The target was a pyridoxamine 5'-phosphate oxidase N-terminal domain-containing protein from Candidatus Wolfebacteria, possibly represented here by a single domain. Its binding site combined strand residues with neighboring loops and offered a mixture of hydrophobic, polar and charged groups. The binder was a 118-residue nanobody (VHH).

Target sequence: MNLTEKQKELLNRRKVVALATASKDADPQVTFVEINLVEDDDLVFTDNQMTTARNNILENGKVVLMAFEQDYGYCLKLFGTAQYHTGGERFEYVKHLADNEGFSPRAAVVITIEHVIEFS

Starting nanobody sequence: QVQLVESGGGLVQPGGSLRLSCVDSRSSSSLNYRNWYRQAPGKERELVAALRVFGETAYADSVKGRFTISRDNAKNTVYLQMRDLKPEDTAVYYCNLREVGSPESGPWGQGTQVTVSS

Modelled complex:
Amino acid sequence: MNLTEKQKELLNRRKVVALATASKDADPQVTFVEINLVEDDDLVFTDNQMTTARNNILENGKVVLMAFEQDYGYCLKLFGTAQYHTGGERFEYVKHLADNEGFSPRAAVVITIEHVIEFS
Amino acid sequence: QVQLVESGGGLVQPGGSLRLSCVDSRSSSSLNYRNWYRQAPGKERELVAALRVFGETAYADSVKGRFTISRDNAKNTVYLQMRDLKPEDTAVYYCNLREVGSPESGPWGQGTQVTVSS
């Protein structure tokens, strides 16, 4: 599904977001990620040093992202499916990002957005 | 504007240690990368250590295992602990902030000189 301009504006400004994943046995995990790219219907971030979240994504791709204004006056929950790319165009993109200077990316994680819940 | 002040440099013998400090004199967003760079005479500035907002770190291969980046948010300070210093570590060291997702590095300060000589 396509993100609205308002939703994309929040994500481009609040790049550090919470990522929720779960194992196949529903053991939950939450961590922070930095969004590297916001497109109409997907998001990209980099796996440099993820641990449990990486394992969960490789087992199953079900994720929730949460972003919000610093004052909590506008919040997004983004539900989607994650794909783990160790090669190809998206991986080459994250390898060459200035944000990843000094790091050795293991993968690009691409989240296809399935639905969004807004709170204001 | 962000103003970064580096300190703690000096002259040391090979094998010695120094701790560099970088103080941000203004309140800054928690969404900043905090990086150390160095520049030796006649060479380009190179990234030495990087610290992400949530504690991920990266180091140049030449300093891995010898240098440690850290921060104290209460003091708005970033540190570079340098151990087992070598003559090739001689350079002016700079800290720099970069907002996550920003194409710009902030302005560069004067840096702090580290000289390792036998």
């Amino acid at each position: 599904m396509n993100l609205t301009e308002k939703q994309k504006e929040l994500l481009n400004r609040r790049k550090v977001v919470a990522l929720a994943t779960a194992s196949k046995d529903a053991d939950p995990q939450v961590t922070f990620v930095e969004i590297n790219l916001v497109e109409d219907d997907d998001l990209v971030f980099t796996d440099n040093q993820m641990t449990t979240a990486r394992n969960n994504i490789l087992e199953n791709g079900k994720v929730v992202l949460m972003a919000f204004e610093q004052d909590y006056g506008y919040c997004l929950k983004l539900f989607g499916t994650a794909q783990y790319h160790t090669g190809g165009e998206r991986f080459e993109y994250v390898k060459h990002l200035a944000d990843n200077e000094g790091f050795s990316p293991r993968a690009a994680v691409v989240i296809t957005i399935e639905h969004v819940i807004e709170f204001s | 504007q962000v103003q970064l002040v580096e300190s703690g440099g000096g002259l040391v013998q090979p094998g010695g240690s120094l701790r560099l400090s970088c103080v941000d004199s203004r309140s800054s967003s928690s969404l900043n990368y905090r990086n150390w760079y160095r520049q030796a005479p006649g060479k380009e500035r190179e990234l030495v250590a990087a610290l992400r907002v949530f504690g991920e770190t990266a180091y140049a291969d030449s300093v891995k295992g010898r240098f440690t980046i850290s921060r104290d948010n209460a003091k708005n300070t970033v540190y570079l602990q340098m151990r087992d210093l070598k003559p090739e570590d001689t350079a002016v060291y700079y800290c720099n902030l970069r907002e996550v997702g920003s194409p710009e590095s902030g302005p560069w300060g004067q840096g702090t000189q580290v000289t390792v000589s036998s």

All structures and outcomes described here were computed, and none was tested at the bench. Residues are numbered sequentially along each chain, without an antibody numbering scheme.

In the starting model, the nanobody's CDR2 lay across target residues Val16, Phe32, Glu34, Gln49 and Phe103. CDR1 and CDR3 reached the region around target Lys15 and Val16, and all three CDRs met the target loop running from Ala98 to Phe103. Framework residues Tyr37 and Leu47 contacted Glu101 in that loop. Each trial made one or more substitutions in the incumbent, meaning the best design up to that point, and was compared with it.

In trial 1, p.Arg52Asp was predicted to leave the nanobody a far poorer binder than the starting design. Arg52, in CDR2, had formed a salt bridge with target Glu34, hydrogen-bonded to target Asn100 and the backbone of Asp99, and rested against Phe103. The variant could not be placed reliably on the target, so its contacts were unknown. Aspartate is short, cannot normally donate hydrogen bonds and would bring negative charge close to Glu34, which probably explained the loss. The starting design remained the incumbent.

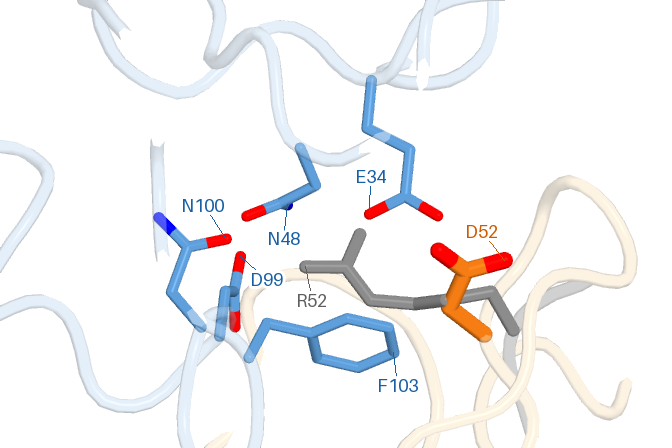
The p.Arg52Asp variant is laid onto the earlier pose near target Glu34, Asp99, Asn100 and Phe103, with the old side chain gray, the new one orange and target residues blue. Here and below, any dashes link polar atoms that lie close in one sampled model; the text goes by what most predictions agree on, which may be fewer bonds.

Trial 2 introduced p.Arg52Lys/p.Thr57Pro, which did essentially nothing to predicted binding. Lys52 kept the salt bridge to target Glu34, the hydrogen bonds to Asp99 and Asn100, and the contact with Phe103, suggesting that another long cation could stand in for arginine. Farther along CDR2, Thr57 had used its backbone to hydrogen-bond to target Gln49. Proline, which has no backbone NH, lost that bond and only grazed the target, but the backbone of neighboring Glu56 bonded to Gln49 instead. Neither substitution was kept.

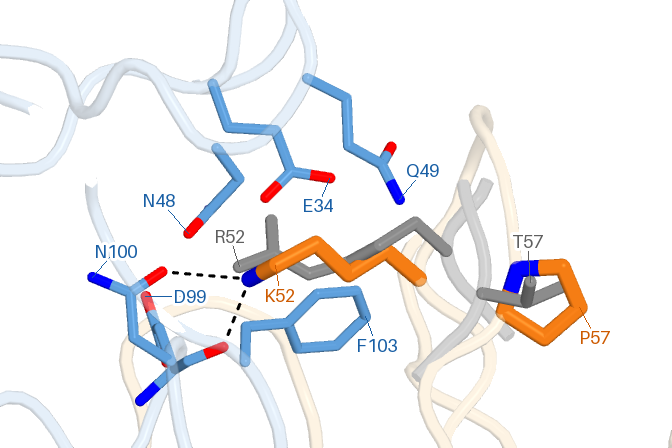
The p.Arg52Lys/p.Thr57Pro substitutions are shown with target Glu34, Gln49, Asp99, Asn100 and Phe103.

In trial 3, p.Arg98Lys seemed to leave modeled complex formation unaffected. The nanobody's Arg98, in CDR3, had leaned on target Ala98, whereas lysine formed a salt bridge with target Asp99. Nanobody Glu56 also gained a hydrogen bond to the backbone of target Gln49. A new ion pair need not be a net gain, since both partners must shed water to form it. Arg98 was retained.

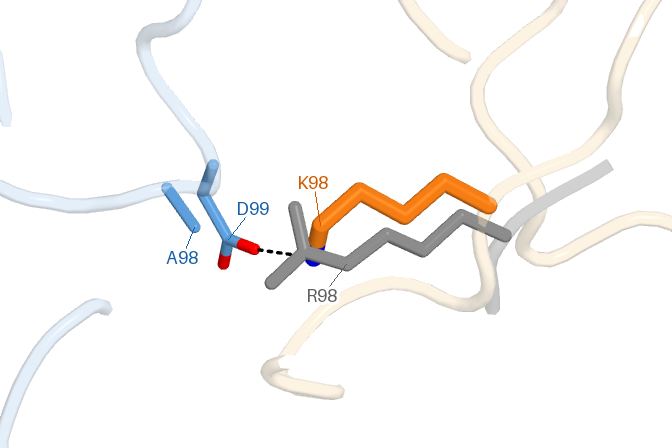
The p.Arg98Lys substitution is shown beside target Ala98 and Asp99.

The variant in trial 4, p.Phe54Tyr/p.Arg98Tyr, behaved in the prediction as a severely compromised binder. Phe54, in CDR2, had sat against target Val16, Phe32 and Glu34, while Arg98 had contacted target Ala98. No dependable model of the new complex emerged. An added hydroxyl might have been hard to accommodate on the largely hydrophobic patch under position 54, or an aromatic ring might have been a poor replacement for the cation near target Asp99. The trial could not separate these possibilities, and both substitutions were discarded.

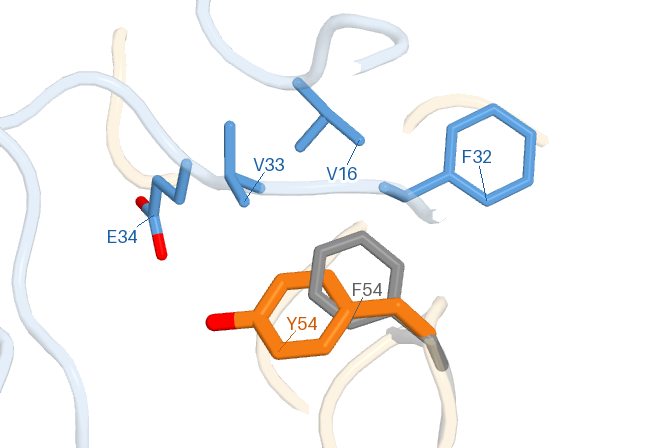
The p.Phe54Tyr substitution is shown with target Val16, Phe32, Val33 and Glu34.

When p.Gly101Asn was modeled in trial 5, the complex was destabilized. The nanobody's Gly101, in CDR3, had made a backbone hydrogen bond to target Asp99. Asparagine preserved it and added contact with target Lys15, so the contacts did not account for the result. Glycine may have allowed a loop shape that was less comfortable with a side chain, and it stayed in the design.

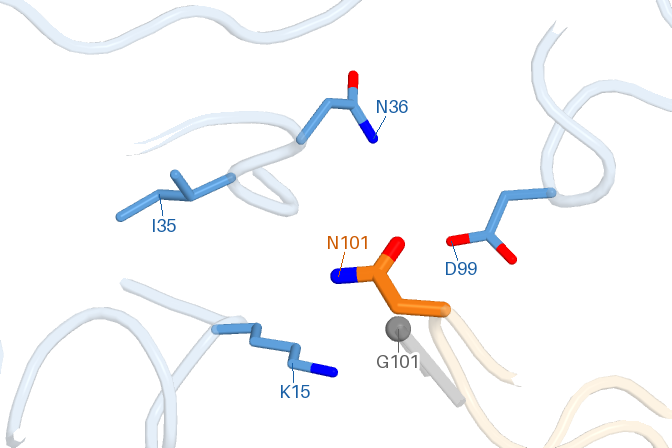
The p.Gly101Asn substitution is shown near target Lys15, Asn36 and Asp99.

Against the incumbent, p.Leu31Met/p.Arg52Lys was predicted in trial 6 to make the nanobody a better binder. Met31, in CDR1, lay on target Val16 as leucine had, and Lys52 again reproduced arginine's polar interactions with target Glu34, Asp99 and Asn100. Elsewhere in the nanobody, Glu56 gained a hydrogen bond to the backbone of target Gln49, and Tyr33 stopped packing against target Glu34. Both new side chains are flexible and may have let the loops settle more favorably, but neither could be credited alone. This variant became the incumbent.

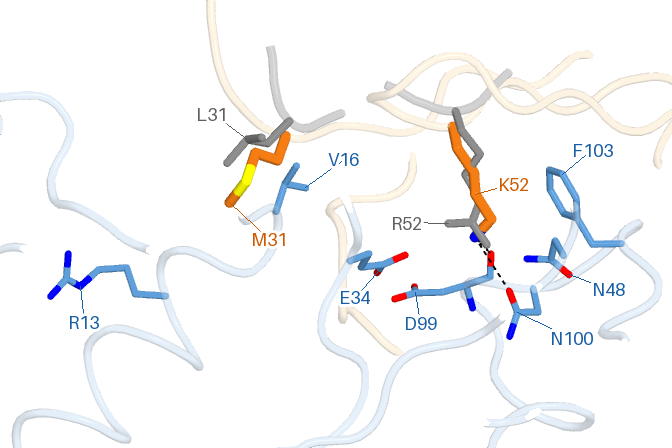
The p.Leu31Met/p.Arg52Lys substitutions are shown with target Val16, Glu34, Asp99, Asn100 and Phe103.

Trial 7 tested p.Lys52Met/p.Val100Arg, which sharply reduced predicted binding and left the binding mode uncertain. Methionine is about as long as lysine but has no ammonium group to pair with target Glu34 or donate hydrogen bonds to the Asp99–Asn100 segment. The nanobody's Val100, in CDR3, had rested on target Lys15 and Glu34, where arginine would add bulk and a positive charge beside the lysine. Either substitution could have been responsible, although the result agreed with trial 1 in suggesting that position 52 needed a cation. The incumbent stood.

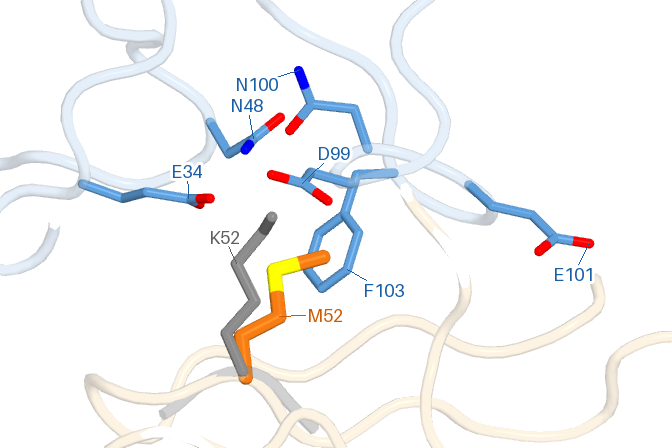
The p.Lys52Met substitution is shown on the earlier design's pose, among target Glu34, Asp99, Asn100 and Phe103.

In trial 8, p.Phe54Leu/p.Val100Ile seemed to favor complex formation in the model. Phe54 had contacted target Phe32 and Glu34 in the incumbent, whereas the smaller leucine also reached target Val16 and Val33. A branched aliphatic side chain may have fitted this strand surface more closely than a flat ring. Ile100 kept valine's partners, target Lys15 and Glu34, while offering slightly more hydrophobic surface. In addition, nanobody Tyr33 regained its packing on target Glu34, and Glu56 acquired a hydrogen bond to target Asn48. Both substitutions were carried forward in the new incumbent.

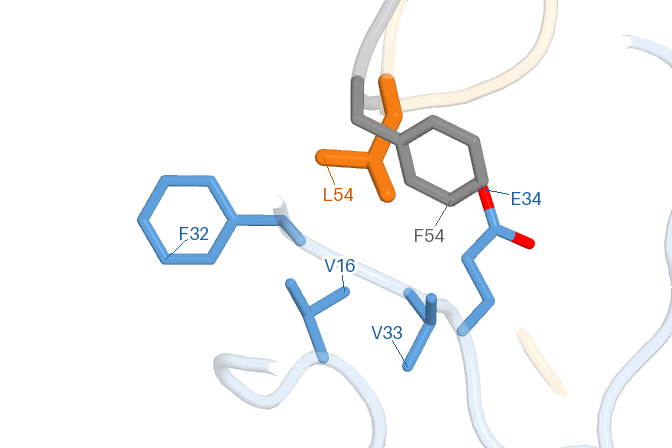
The p.Phe54Leu substitution is shown against target Val16, Phe32, Val33 and Glu34.

Variant p.Glu56Tyr, in trial 9, behaved as a weaker binder in the computation. Glu56, in CDR2, had hydrogen-bonded to target Asn48 and the backbone of Gln49 while lying against Gln49 and Phe103. Tyrosine preserved the packing but lost the hydrogen bonds. This suggested that the carboxylate supplied polar interactions for which an aromatic ring could not compensate, and Glu56 was kept.

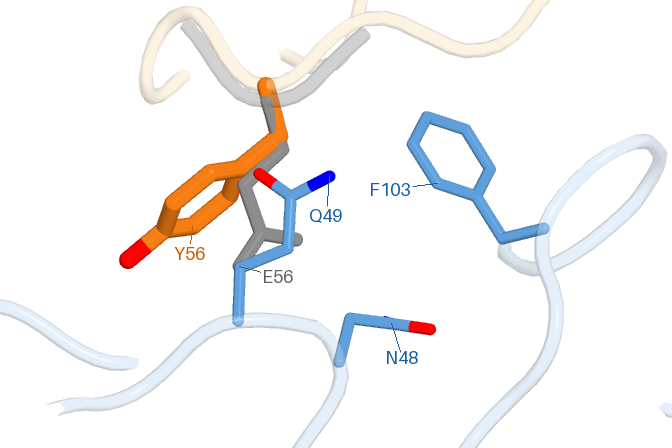
The p.Glu56Tyr substitution is shown with target Asn48, Gln49 and Phe103.

When p.Ala58Met was modeled in trial 10, the complex became less stable. Ala58, in CDR2, had sat against target Gly102 and Phe103. Methionine touched the same residues without finding new partners, and nanobody Glu56 lost its contact with Phe103. The longer side chain may have crowded a place where the two proteins already lay close together. Alanine was retained.

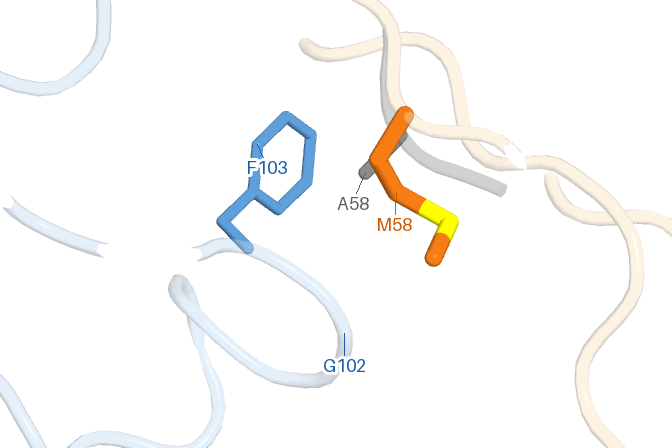
The p.Ala58Met substitution is shown next to target Gly102 and Phe103.

In trial 11, the reversion p.Met31Leu was predicted to leave the nanobody an essentially unchanged binder. Methionine had packed against target Val16, while leucine only brushed target Arg14 and Val16. Close packing here therefore seemed to matter little, at least in this background, which cautioned against attributing the gain in trial 6 to methionine alone. The incumbent kept Met31.

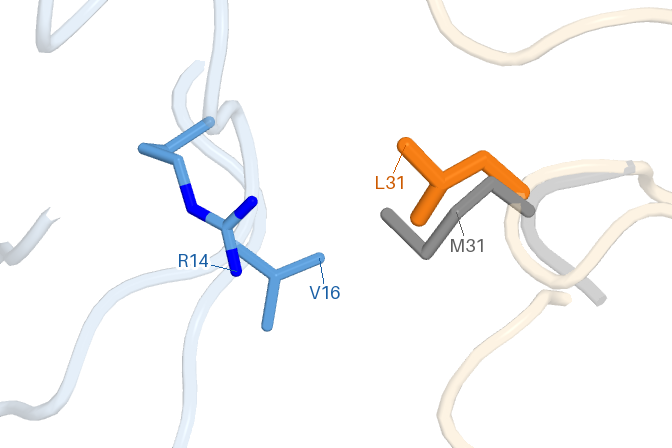
The p.Met31Leu substitution is shown near target Arg14 and Val16.

Trial 12 combined p.Leu54Ser/p.Ile100Val, and predicted binding fell. Ser54 made a backbone hydrogen bond to target Glu34 but gave up leucine's packing across the strand surface. Val100 touched target Lys15 and Glu34 just as isoleucine had. Nanobody Met31 and Val53 picked up contacts with target Lys15 and Val16, respectively, while Glu56 lost its bond to target Asn48. Loss of hydrophobic cover at position 54 was the likeliest cause, although it was not isolated. The variant was set aside.

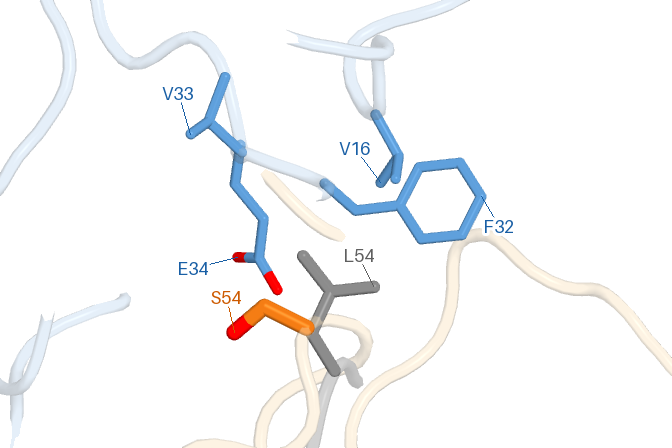
The p.Leu54Ser substitution is shown with target Val16, Phe32, Val33 and Glu34.

In trial 13, p.Glu56Arg/p.Ala58Ser appeared to strongly disfavor modeled complex formation. Arg56 still contacted and hydrogen-bonded to target Gln49, but lacked glutamate's interactions with Asn48 and Phe103. Ser58 stayed against target Phe103 and bonded to the backbone of Gly102, while nanobody Thr57 lost its backbone bond to Gln49. Reversing the charge at position 56 plausibly disturbed this whole stretch of CDR2, though serine could also have contributed. Neither substitution was adopted.

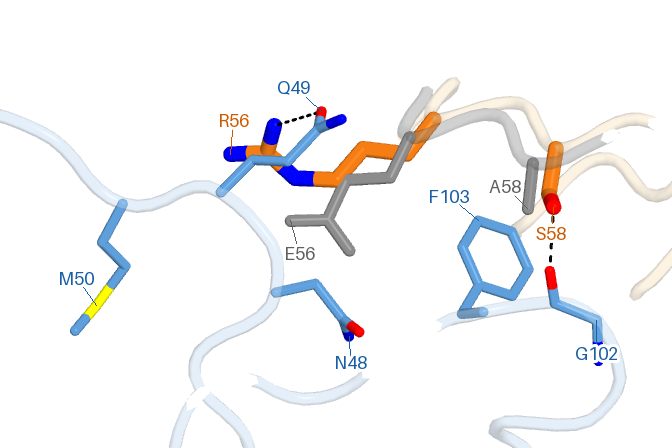
The p.Glu56Arg/p.Ala58Ser substitutions are shown with target Asn48, Gln49, Gly102 and Phe103.

The p.Val53Thr/p.Leu54Phe variant of trial 14 behaved as a compromised binder in the model. Position 53, in CDR2, made only glancing contact with target Glu34 as either valine or threonine. Phe54 lay on target Val16 and Phe32 but missed Val33 and Glu34, which leucine had reached. Because Ile100 was still present, the result supported a role for leucine in the gain of trial 8, although an effect of Thr53 could not be excluded. The incumbent was unchanged.

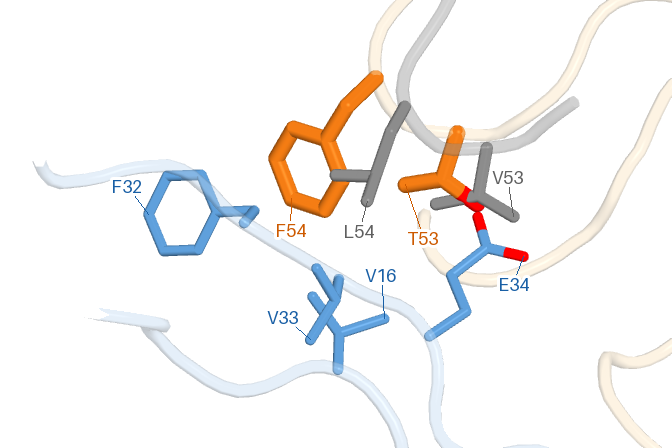
The p.Val53Thr/p.Leu54Phe substitutions are shown against target Val16, Phe32, Val33 and Glu34.

When p.Tyr33Arg/p.Val53Ile was modeled in trial 15, the stability of the complex was about the same. The nanobody's Tyr33, in CDR1, had packed against and hydrogen-bonded to target Glu34 and Asp99. Arginine instead bonded to the backbone of target Asp99 and Glu101 and formed a salt bridge with Glu101. Ile53 only skimmed target Val16 and Glu34, and nanobody Glu56 lost contact with target Phe103. One set of interactions had apparently been traded for another of similar value, and the pair was not kept.

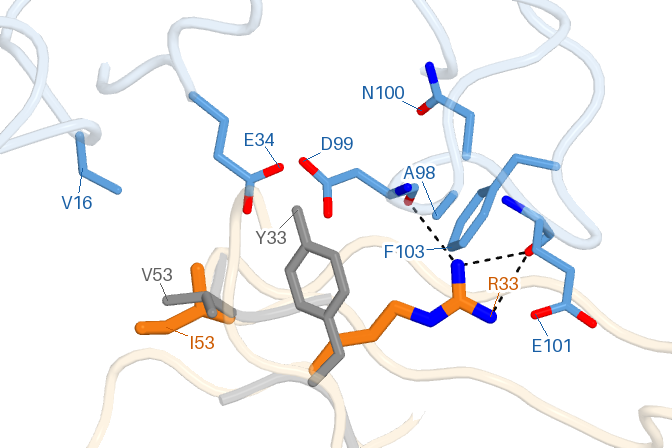
The p.Tyr33Arg/p.Val53Ile substitutions are shown with target Val16, Glu34, Asp99 and Glu101.

In trial 16, p.Tyr33Thr was predicted to leave the nanobody about as good a binder as the incumbent. The short threonine made no persistent contact with the target, so tyrosine's interactions with Glu34 and Asp99 apparently brought little net benefit. Nanobody Glu56 again came away from target Phe103, suggesting that this loss alone had not explained trial 10. The incumbent remained in place.

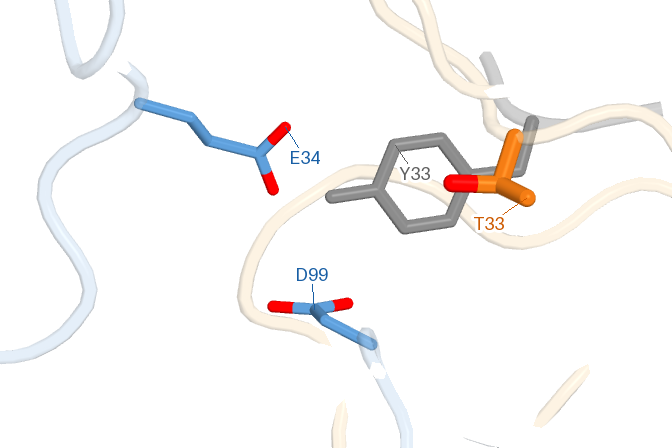
The p.Tyr33Thr substitution is shown with target Glu34 and Asp99.

Trial 17 introduced p.Tyr33Lys, which improved predicted binding. Lysine gave up tyrosine's contacts with target Glu34 but lay along Asp99 and hydrogen-bonded to the backbone of target Ala98, Asp99 and Glu101. Nanobody Arg98 lost a salt bridge that it had made with target Glu101 in the incumbent. Lysine's compact ammonium group may have fitted among the loop's carbonyl oxygens better than the flat guanidinium of arginine, which had not bonded to Ala98. Charge alone thus seemed insufficient, though the arginine variant had also carried Ile53. Lys33 was carried forward.

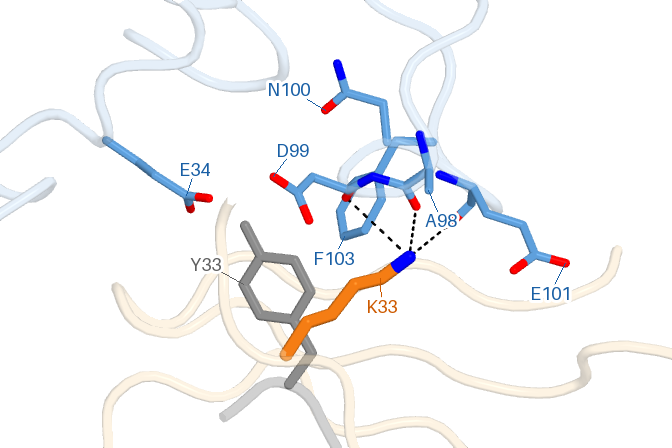
The p.Tyr33Lys substitution is shown with target Glu34, Ala98, Asp99 and Glu101.

The best design overall was p.Leu31Met/p.Tyr33Lys/p.Arg52Lys/p.Phe54Leu/p.Val100Ile. It was predicted to bind far better than the starting nanobody, and its interface was modeled with confidence.

Final nanobody sequence: QVQLVESGGGLVQPGGSLRLSCVDSRSSSSMNKRNWYRQAPGKERELVAALKVLGETAYADSVKGRFTISRDNAKNTVYLQMRDLKPEDTAVYYCNLREIGSPESGPWGQGTQVTVSS

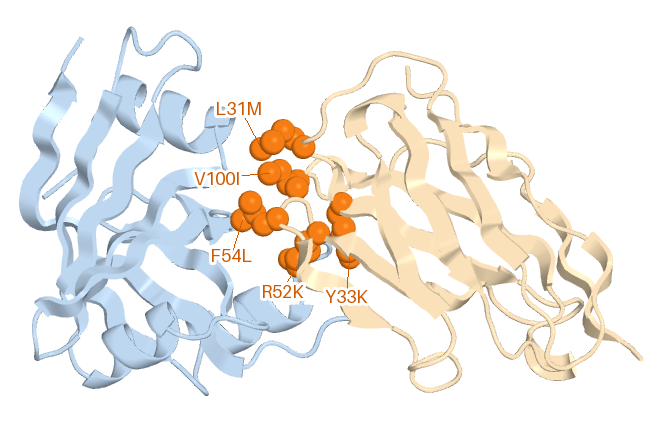
The final complex is shown with the target pale blue, the nanobody pale orange and the side chains that differ from the start as orange spheres.

Taken together, the predictions favored a binder that offered cationic hydrogen-bond donors to the target's Ala98–Phe103 loop. Lysine did best at nanobody position 33, and position 52 accepted lysine or arginine. In the final model, Lys52 held target Asp99, Asn100 and Phe103 without its earlier salt bridge to Glu34. The target's Val16 and Phe32–Glu34 surface favored a medium-sized aliphatic residue, leucine, at position 54, and the Asn48–Gln49 loop favored glutamate at position 56. Alanine at 58 and glycine at 101 were best left small. Around this core, Met31 and Ile100 supplied hydrophobic contact near target Val16 and Lys15, and the untested framework residues Tyr37 and Leu47 met target Glu101.

The models argued against removing or reversing the positive charge at nanobody position 52, placing serine or an aromatic ring at 54, replacing Glu56 with tyrosine or arginine, and adding bulk at 58 or 101. Tyrosine at 98 and arginine at 100 also warranted caution, although they, like several of these substitutions, were seen only in combination with another.